# Side-chain substitutions in a minibinder against a Desulfatibacillum OB-fold protein

The target was a nucleic acid binding OB-fold protein (tRNA/helicase-type) from Desulfatibacillum, possibly represented here by a single domain.

Target sequence: MEPEVWEKGCMESDRIRWCEDGRYVKACGRVIIIHTPPTKSGKRVMFITLEDARGLFDVTVFENVSKRCAKIVLSQTVLVVEGVVNRFGLRGVSILARNIRASRRAND

Starting binder sequence: PRRVILLKSFDARDGGAFDKLRAIVGDYMTPDMIRAILRSDGEDTYIIRLDERRQYVVIKKNGIVNVYLVVDN

This is the structural model for those sequences.
Amino acid sequence: MEPEVWEKGCMESDRIRWCEDGRYVKACGRVIIIHTPPTKSGKRVMFITLEDARGLFDVTVFENVSKRCAKIVLSQTVLVVEGVVNRFGLRGVSILARNIRASRRAND
Amino acid sequence: PRRVILLKSFDARDGGAFDKLRAIVGDYMTPDMIRAILRSDGEDTYIIRLDERRQYVVIKKNGIVNVYLVVDN
Repeated sequence: MEPEVWEKGCMESDRIRWCEDGRYVKACGRVIIIHTPPTKSGKRVMFITLEDARGLFDVTVFENVSKRCAKIVLSQTVLVVEGVVNRFGLRGVSILARNIRASRRAND
Repeated sequence: PRRVILLKSFDARDGGAFDKLRAIVGDYMTPDMIRAILRSDGEDTYIIRLDERRQYVVIKKNGIVNVYLVVDN
């Protein structure tokens, strides 16, 4: 099963890079890196780097969402992310996740 | 089940810390990412998926960097 058939209706990573700040998007990708940096507030954030057929995209997961999805993120190979595009600095783009779930295979 | 193998353990402020970490994860973490985890204050964790069964886990806690290889059965 090739990556492009993991989930219908997903925006590809090379389009996400050009989205306006605040646009709601759905994206699908294979987990490459999970980063949990320290925090002064005690509220943990998780950064995930995902890969689709067009390249890499980044997802930011704040504590309220990560509490619901951490097990899925740590255990599943391919994720479906819905959230809001956040542009920062000159070239930074990530999806602020509202929901994360495991991808389903197309032919099962 | 899962096997956890400690590959390296070192003080983040050791003069060789950058090179020790880069030698294991340099194909996956940029120099800036390596410098950031070595300088971070508090618990900092990177999980790097190698394939469906294997991953690196880099944990900095209490000034010590531990690099693990985790293999799922």

All structures and binding outcomes were computed, and none was tested by experiment.

## The loops flanking the binder's second strand

With the starting design as the reference (the best design so far), the binder substitutions p.Ser40Met + p.Asp41Asn lowered predicted affinity. Ser40 had rested against the target's Pro38, whereas methionine made no lasting contact. Position 41 only grazed that proline as either residue. A short side chain may fit better at 40, although the charge removed at 41 could also have mattered.

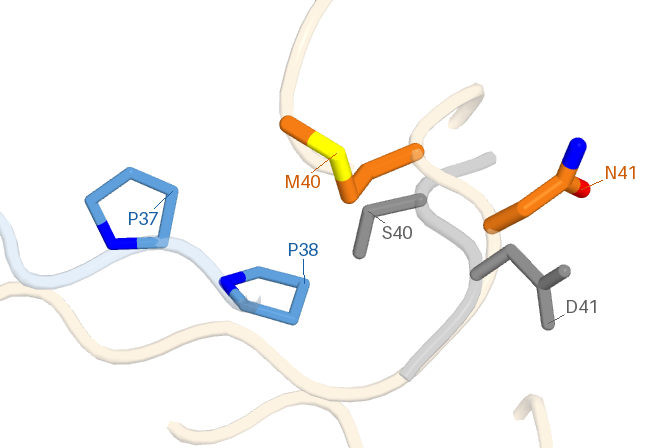
Close-up of p.Ser40Met + p.Asp41Asn near target Pro37 and Pro38, with old side chains in gray, new ones in orange and target residues in blue. Here and below, any dashes link polar atoms that lie close in one sampled model; some don't hold up in repeat predictions, and the text doesn't count them.

The substitution p.Glu52Ile, in the loop after the second strand, had a neutral influence on predicted binding, and the reference was kept. Glutamate and isoleucine both merely brushed the target's Thr77, which suggested that the interface depended little on the charge at this position.

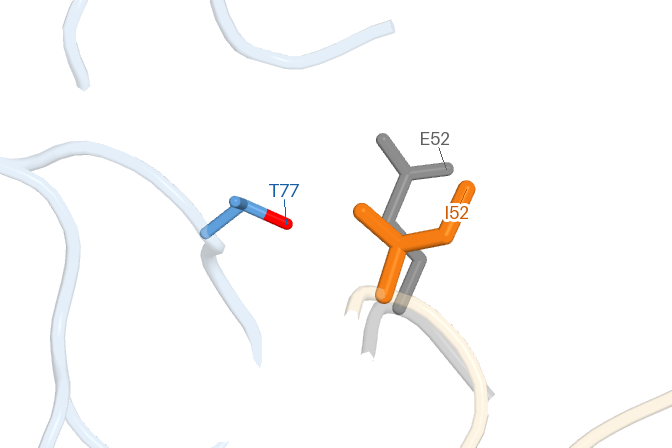
Close-up of p.Glu52Ile beside target Thr77.

## The paired strands

For p.Met33Glu + p.Tyr46Arg + p.Ile47Leu, predicted affinity fell far below that of the reference, and no reliable complex could be modelled. Met33, in the binder's second helix, had lain at the margin of the target's Ile33. The other positions belonged to the second strand, where Tyr46 lay against the target's His35 and hydrogen-bonded to it, and Ile47 met the target's Ile34 through both backbone hydrogen bonding and packing. Losing the aromatic ring, losing the β-branching that favors a strand, or placing charge near a hydrophobic residue could each have contributed.

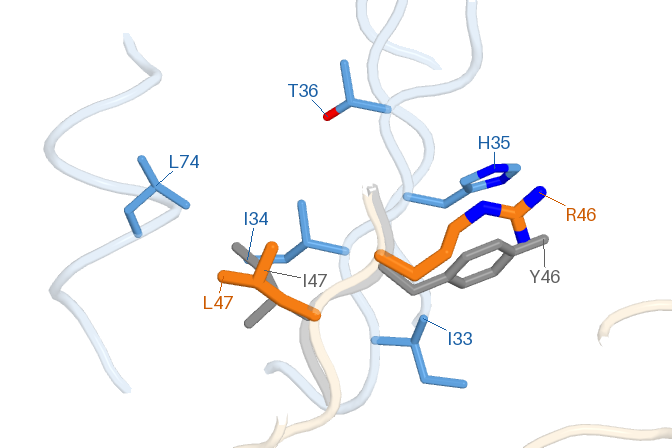
Close-up of p.Ile47Leu and p.Tyr46Arg, laid onto the earlier design's pose, with target Ile33, Ile34, His35, Thr36 and Leu74.

The design carrying p.Glu43Arg + p.Arg49Glu could be called a loser for predicted binding. Glu43, in the loop before the strand, had formed a salt bridge and a backbone hydrogen bond with the target's Arg44; arginine kept neither and only skimmed target residues 36 to 38. Glu49 preserved the packing against the target's Val31 and Ile32 and the backbone pairing with Ile32. It lacked, however, the hydrogen bonds from Arg49 to the target backbone at Val73, Leu74 and Gln76. A carboxylate cannot donate to backbone carbonyls and may be repelled by them, but the two charge reversals could not be assessed separately.

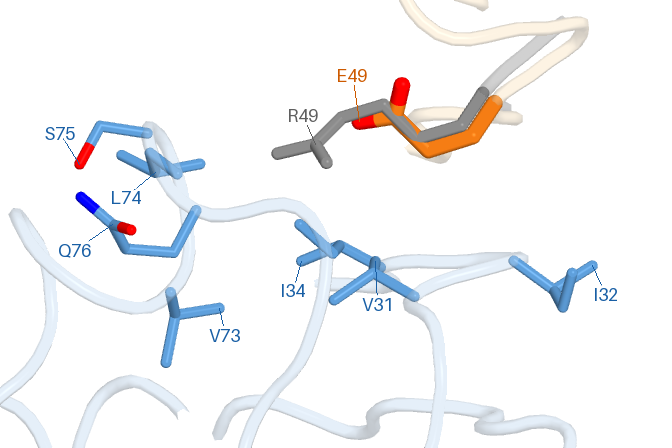
Close-up of p.Arg49Glu with target Val31, Ile32, Val73, Leu74 and Gln76.

Against the same baseline, p.Gly42Ala + p.Thr45Val + p.Ile47His sharply lowered predicted affinity, leaving the binder without a dependable placement. Gly42 had been a loop residue at the fringe of the target's Pro38, and Thr45 had paired backbone to backbone with the target's Thr36. Histidine at 47 would bring a polar ring to the hydrophobic Ile34 of the target, while alanine at 42 might restrict the loop. Either could plausibly disturb the pairing, though no single cause was established.

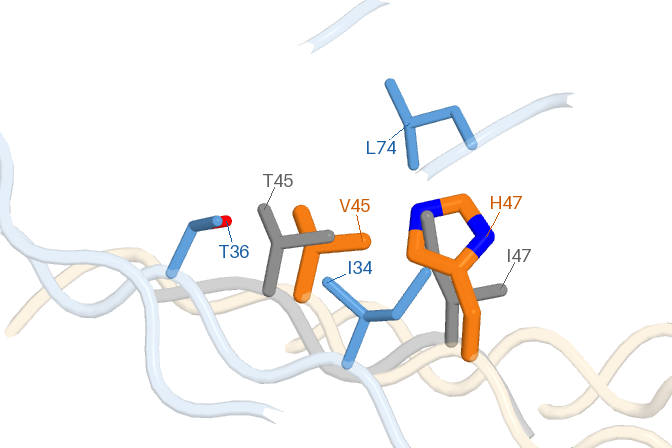
Close-up of p.Ile47His and p.Thr45Val with target Ile34, Thr36 and Leu74.

On its own, p.Asp44Leu at the beginning of the second strand strongly disfavored predicted binding, and the model no longer settled on a credible complex. Asp44 had hydrogen-bonded to the target's His35 while sitting against Pro38. Leucine has a similar branching pattern but no polar side-chain atoms, so the loss of that hydrogen bond was a likely explanation. This design isolated position 44 as a sensitive one.

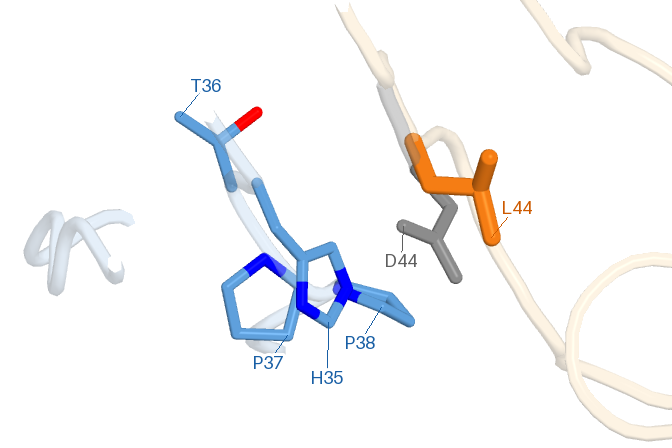
Close-up of p.Asp44Leu with target His35, Thr36, Pro37 and Pro38.

With p.Tyr46Trp + p.Ile48Val + p.Arg49Leu, predicted affinity was diminished relative to the reference. Trp46 kept the packing and hydrogen bonding with the target's His35 and also reached its Ile33. Val48 lay against that same isoleucine, whereas Ile48 had only grazed the target's Ile32. Leu49 retained the backbone pairing and extended its packing to the target's Arg30, but could not hydrogen-bond to the backbone around Leu74. The added packing thus brought no net benefit, perhaps because position 49 had lost its positively charged tip.

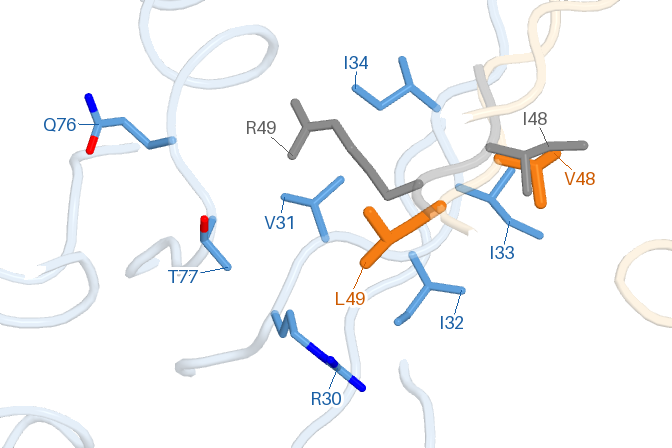
Close-up of p.Arg49Leu and p.Ile48Val with target residues Arg30 to Ile34, Gln76 and Thr77.

The combination p.Asp44Glu + p.Ile47Val + p.Arg49Ile was a heavy loser in the predictions and yielded no trustworthy bound structure. Glu44 kept the charge but lengthened the side chain that had met the target's His35. Val47 offered less surface to the target's Ile34, and Ile49 replaced a long hydrogen-bond donor with a short, branched hydrocarbon. Together with p.Asp44Leu, this was consistent with a need for both the polarity and the length of aspartate at 44, although the accompanying substitutions left that uncertain.

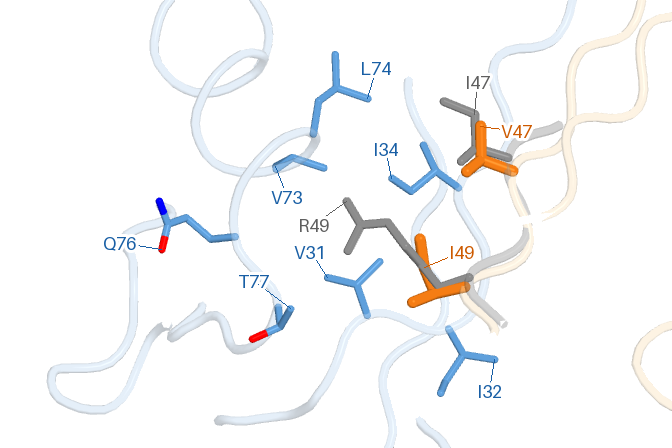
Close-up of p.Arg49Ile and p.Ile47Val with target Val31, Ile32, Ile34, Val73, Leu74 and Gln76.

## The ends of the second strand

Relative to the starting design, p.Glu43Ile + p.Gln55Met raised predicted affinity, and this design became the reference. Ile43 gave up the salt bridge and backbone hydrogen bond to the target's Arg44, retaining only glancing contact with it and with target residues 36 to 38. Position 55, in the third strand, had no persistent target contact before or after. Arg49 also lost its hydrogen bonds to the target's Val73 and Gln76. The contacts did not explain the gain, but they showed that these polar interactions were dispensable in this design.

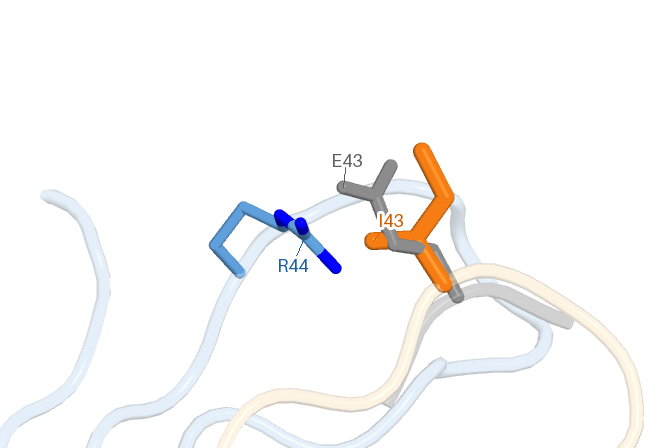
Close-up of p.Glu43Ile beside target Arg44.

Within the binding region of the new reference, p.Ile43Lys + p.Asp44Leu greatly disfavored predicted binding, with no convincing complex obtained. Lysine put a positive charge where Ile43 had lightly met the target's Arg44, and leucine again removed the side chain that hydrogen-bonded to the target's His35. Because p.Asp44Leu alone had been just as disruptive in the starting design, little could be concluded about the lysine.

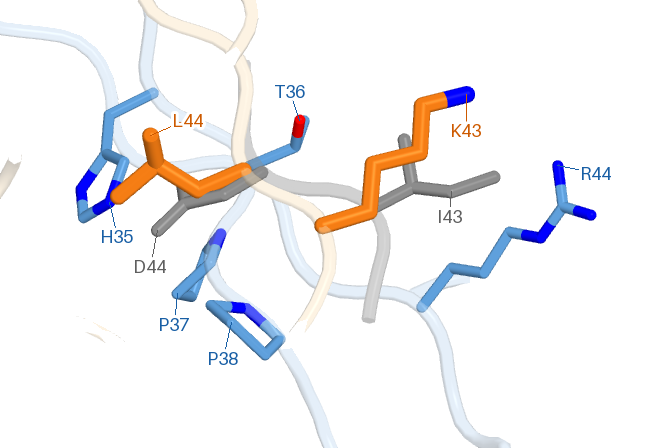
Close-up of p.Ile43Lys + p.Asp44Leu with target His35, Thr36, Pro37, Pro38 and Arg44.

For p.Thr45Ala + p.Glu52Phe, predicted affinity dropped below that of the reference. Ala45 kept the backbone pairing with the target's Thr36, and Phe52 remained at the edge of the target's Thr77. New packing even appeared, from binder Tyr46 and Ile48 to target Ile33 and from binder Ile47 to target Leu74, so lost contacts did not account for the result. Alanine favors strands less than threonine does, which may have mattered, but an effect of the bulky phenylalanine could not be excluded.

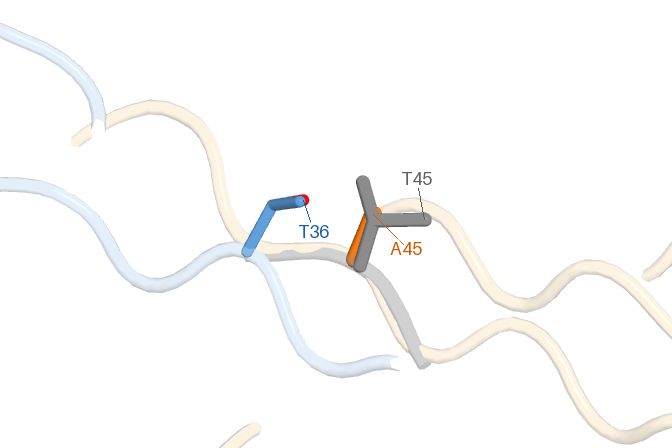
Close-up of p.Thr45Ala opposite target Thr36.

## The helices and the periphery

The single substitution p.Ala36Ser proved a winner for predicted binding and was carried into the reference. Position 36 lay in the binder's second helix, and neither residue was in sustained contact with the target. The benefit of the added hydroxyl was therefore presumably indirect, perhaps through the binder's own conformation.

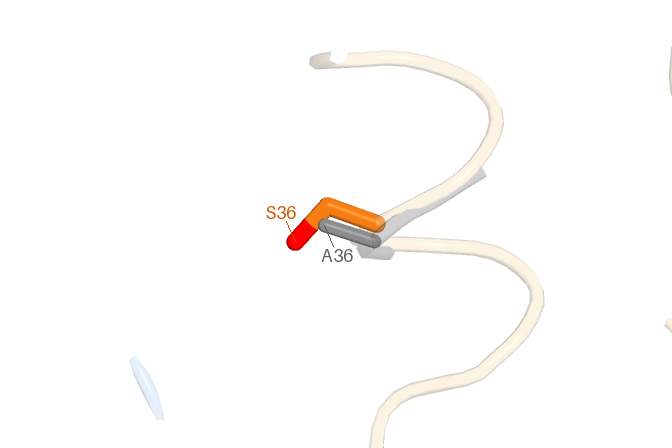
Close-up of p.Ala36Ser, with no target residue near enough to be drawn.

With that design as the baseline, p.Asp32Glu + p.Glu52Asp + p.Val70Ile lowered predicted affinity. Positions 32, in the second helix, and 70, in the fourth strand, made no regular contact with the target, and the shorter Asp52 still grazed the target's Thr77. Each substitution preserved the chemical class of its residue, and the contacts offered no reason for the decline.

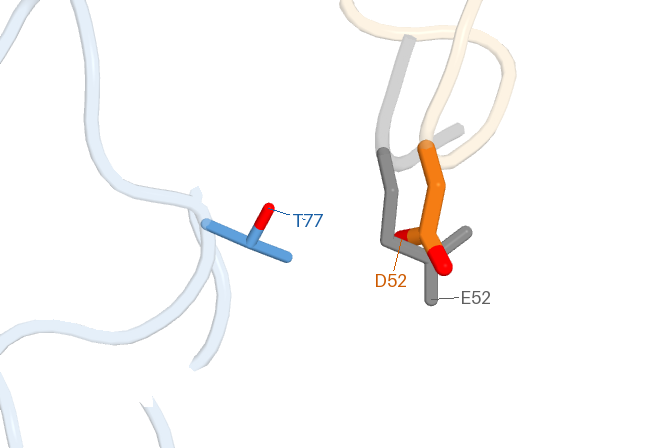
Close-up of p.Glu52Asp beside target Thr77.

The substitutions p.Ala23Ser + p.Thr30Ser + p.Ile37Phe favored predicted binding, and all three entered the reference. They lay in the first helix, a loop and the second helix, respectively, and none engaged the target consistently before or after. Elsewhere, Arg49 gained packing against the target's Ile32, a contact also seen in the starting design. An adjustment within the binder may have repositioned the strand, but the gain could not be assigned to one substitution.

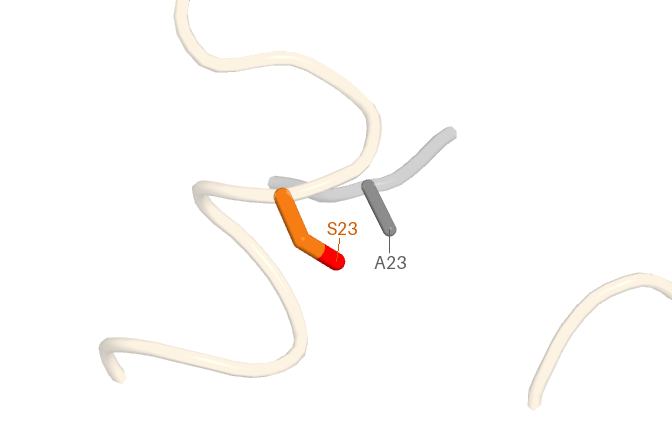
Close-up of p.Ala23Ser, with no target residue within drawing range.

## The strand facing target Val31 to His35

With p.Tyr46Asn + p.Arg49Tyr, predicted affinity was greatly diminished compared with the reference. Tyr46 had by then lain against both Ile33 and His35 of the target. The smaller asparagine still touched His35 but lost the hydrogen bond to it and the contact with Ile33. Tyr49 kept the backbone pairing and packing with the target's Ile32 and spread onto Val31 and Ile34. This wider contact did not rescue the design, which had lost both the ring at 46 and the positive charge at 49.

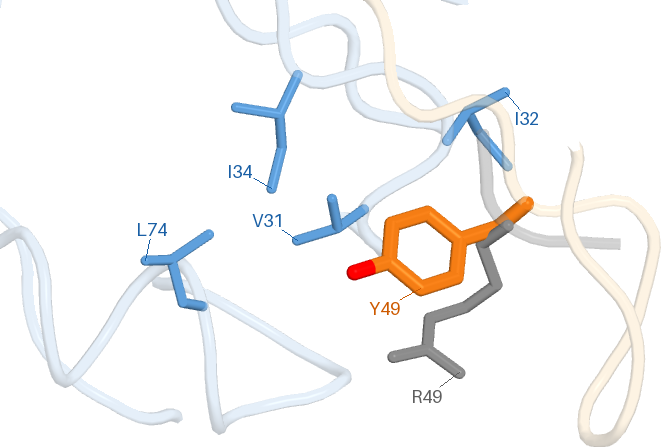
Close-up of p.Arg49Tyr with target Val31, Ile32, Ile34 and Leu74.

The design with p.Lys8Leu + p.Arg49Lys + p.Val58Ile counted as a predicted winner and replaced the reference. Lys49 maintained the backbone pairing and packing with the target's Ile32 and added packing against Val31. Positions 8 and 58, in the first and third strands, had no stable target contact before or after. Lysine was the only replacement tried at 49 that retained the positive charge, and the only one found in an improved design. This suggested a preference for a long, basic side chain, although the other two substitutions may have supplied some or all of the gain.

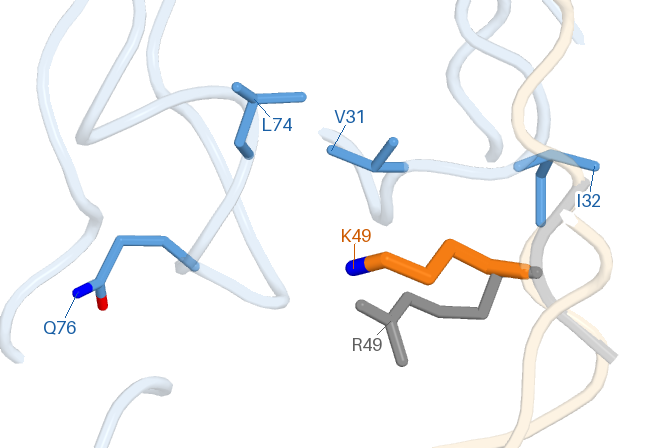
Close-up of p.Arg49Lys with target Val31, Ile32, Leu74 and Gln76.

## The interface as a whole

That design was the best overall, with far better predicted binding than the start and a confidently modelled interface. It carried p.Lys8Leu + p.Ala23Ser + p.Thr30Ser + p.Ala36Ser + p.Ile37Phe + p.Glu43Ile + p.Arg49Lys + p.Gln55Met + p.Val58Ile.

Final binder sequence: PRRVILLLSFDARDGGAFDKLRSIVGDYMSPDMIRSFLRSDGIDTYIIKLDERRMYVIIKKNGIVNVYLVVDN

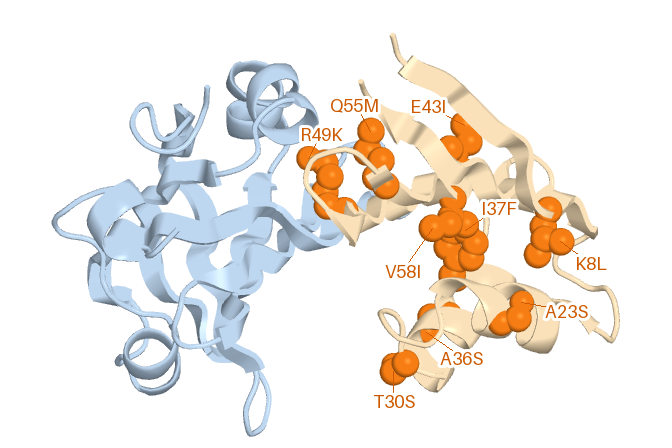
The final complex, with the target in pale blue, the binder in pale orange and side chains that differ from the start as orange spheres.

The predictions favored a binder strand that paired with the target's strand from Val31 to Thr36, using the backbones of Thr45, Ile47 and Lys49. The clearest side-chain preference was for aspartate at 44, hydrogen-bonded to the target's His35 and resting on Pro38. Evidence from combined substitutions further pointed to a small serine at 40, a strand-forming threonine at 45, tyrosine at 46 to cover the target's Ile33 and His35, isoleucine at 47, and a long, basic residue at 49 lying over the target's Val31 and Ile32.

The predictions argued against leucine at 44 and, less directly, against other replacements at 44, 46 or 47 and acidic or uncharged residues at 49. Extra hydrophobic contact did not by itself assure improvement, and the salt bridge to the target's Arg44 was expendable. Every design with improved predicted binding left binder residues 44 to 47 intact and changed at least one position away from the interface.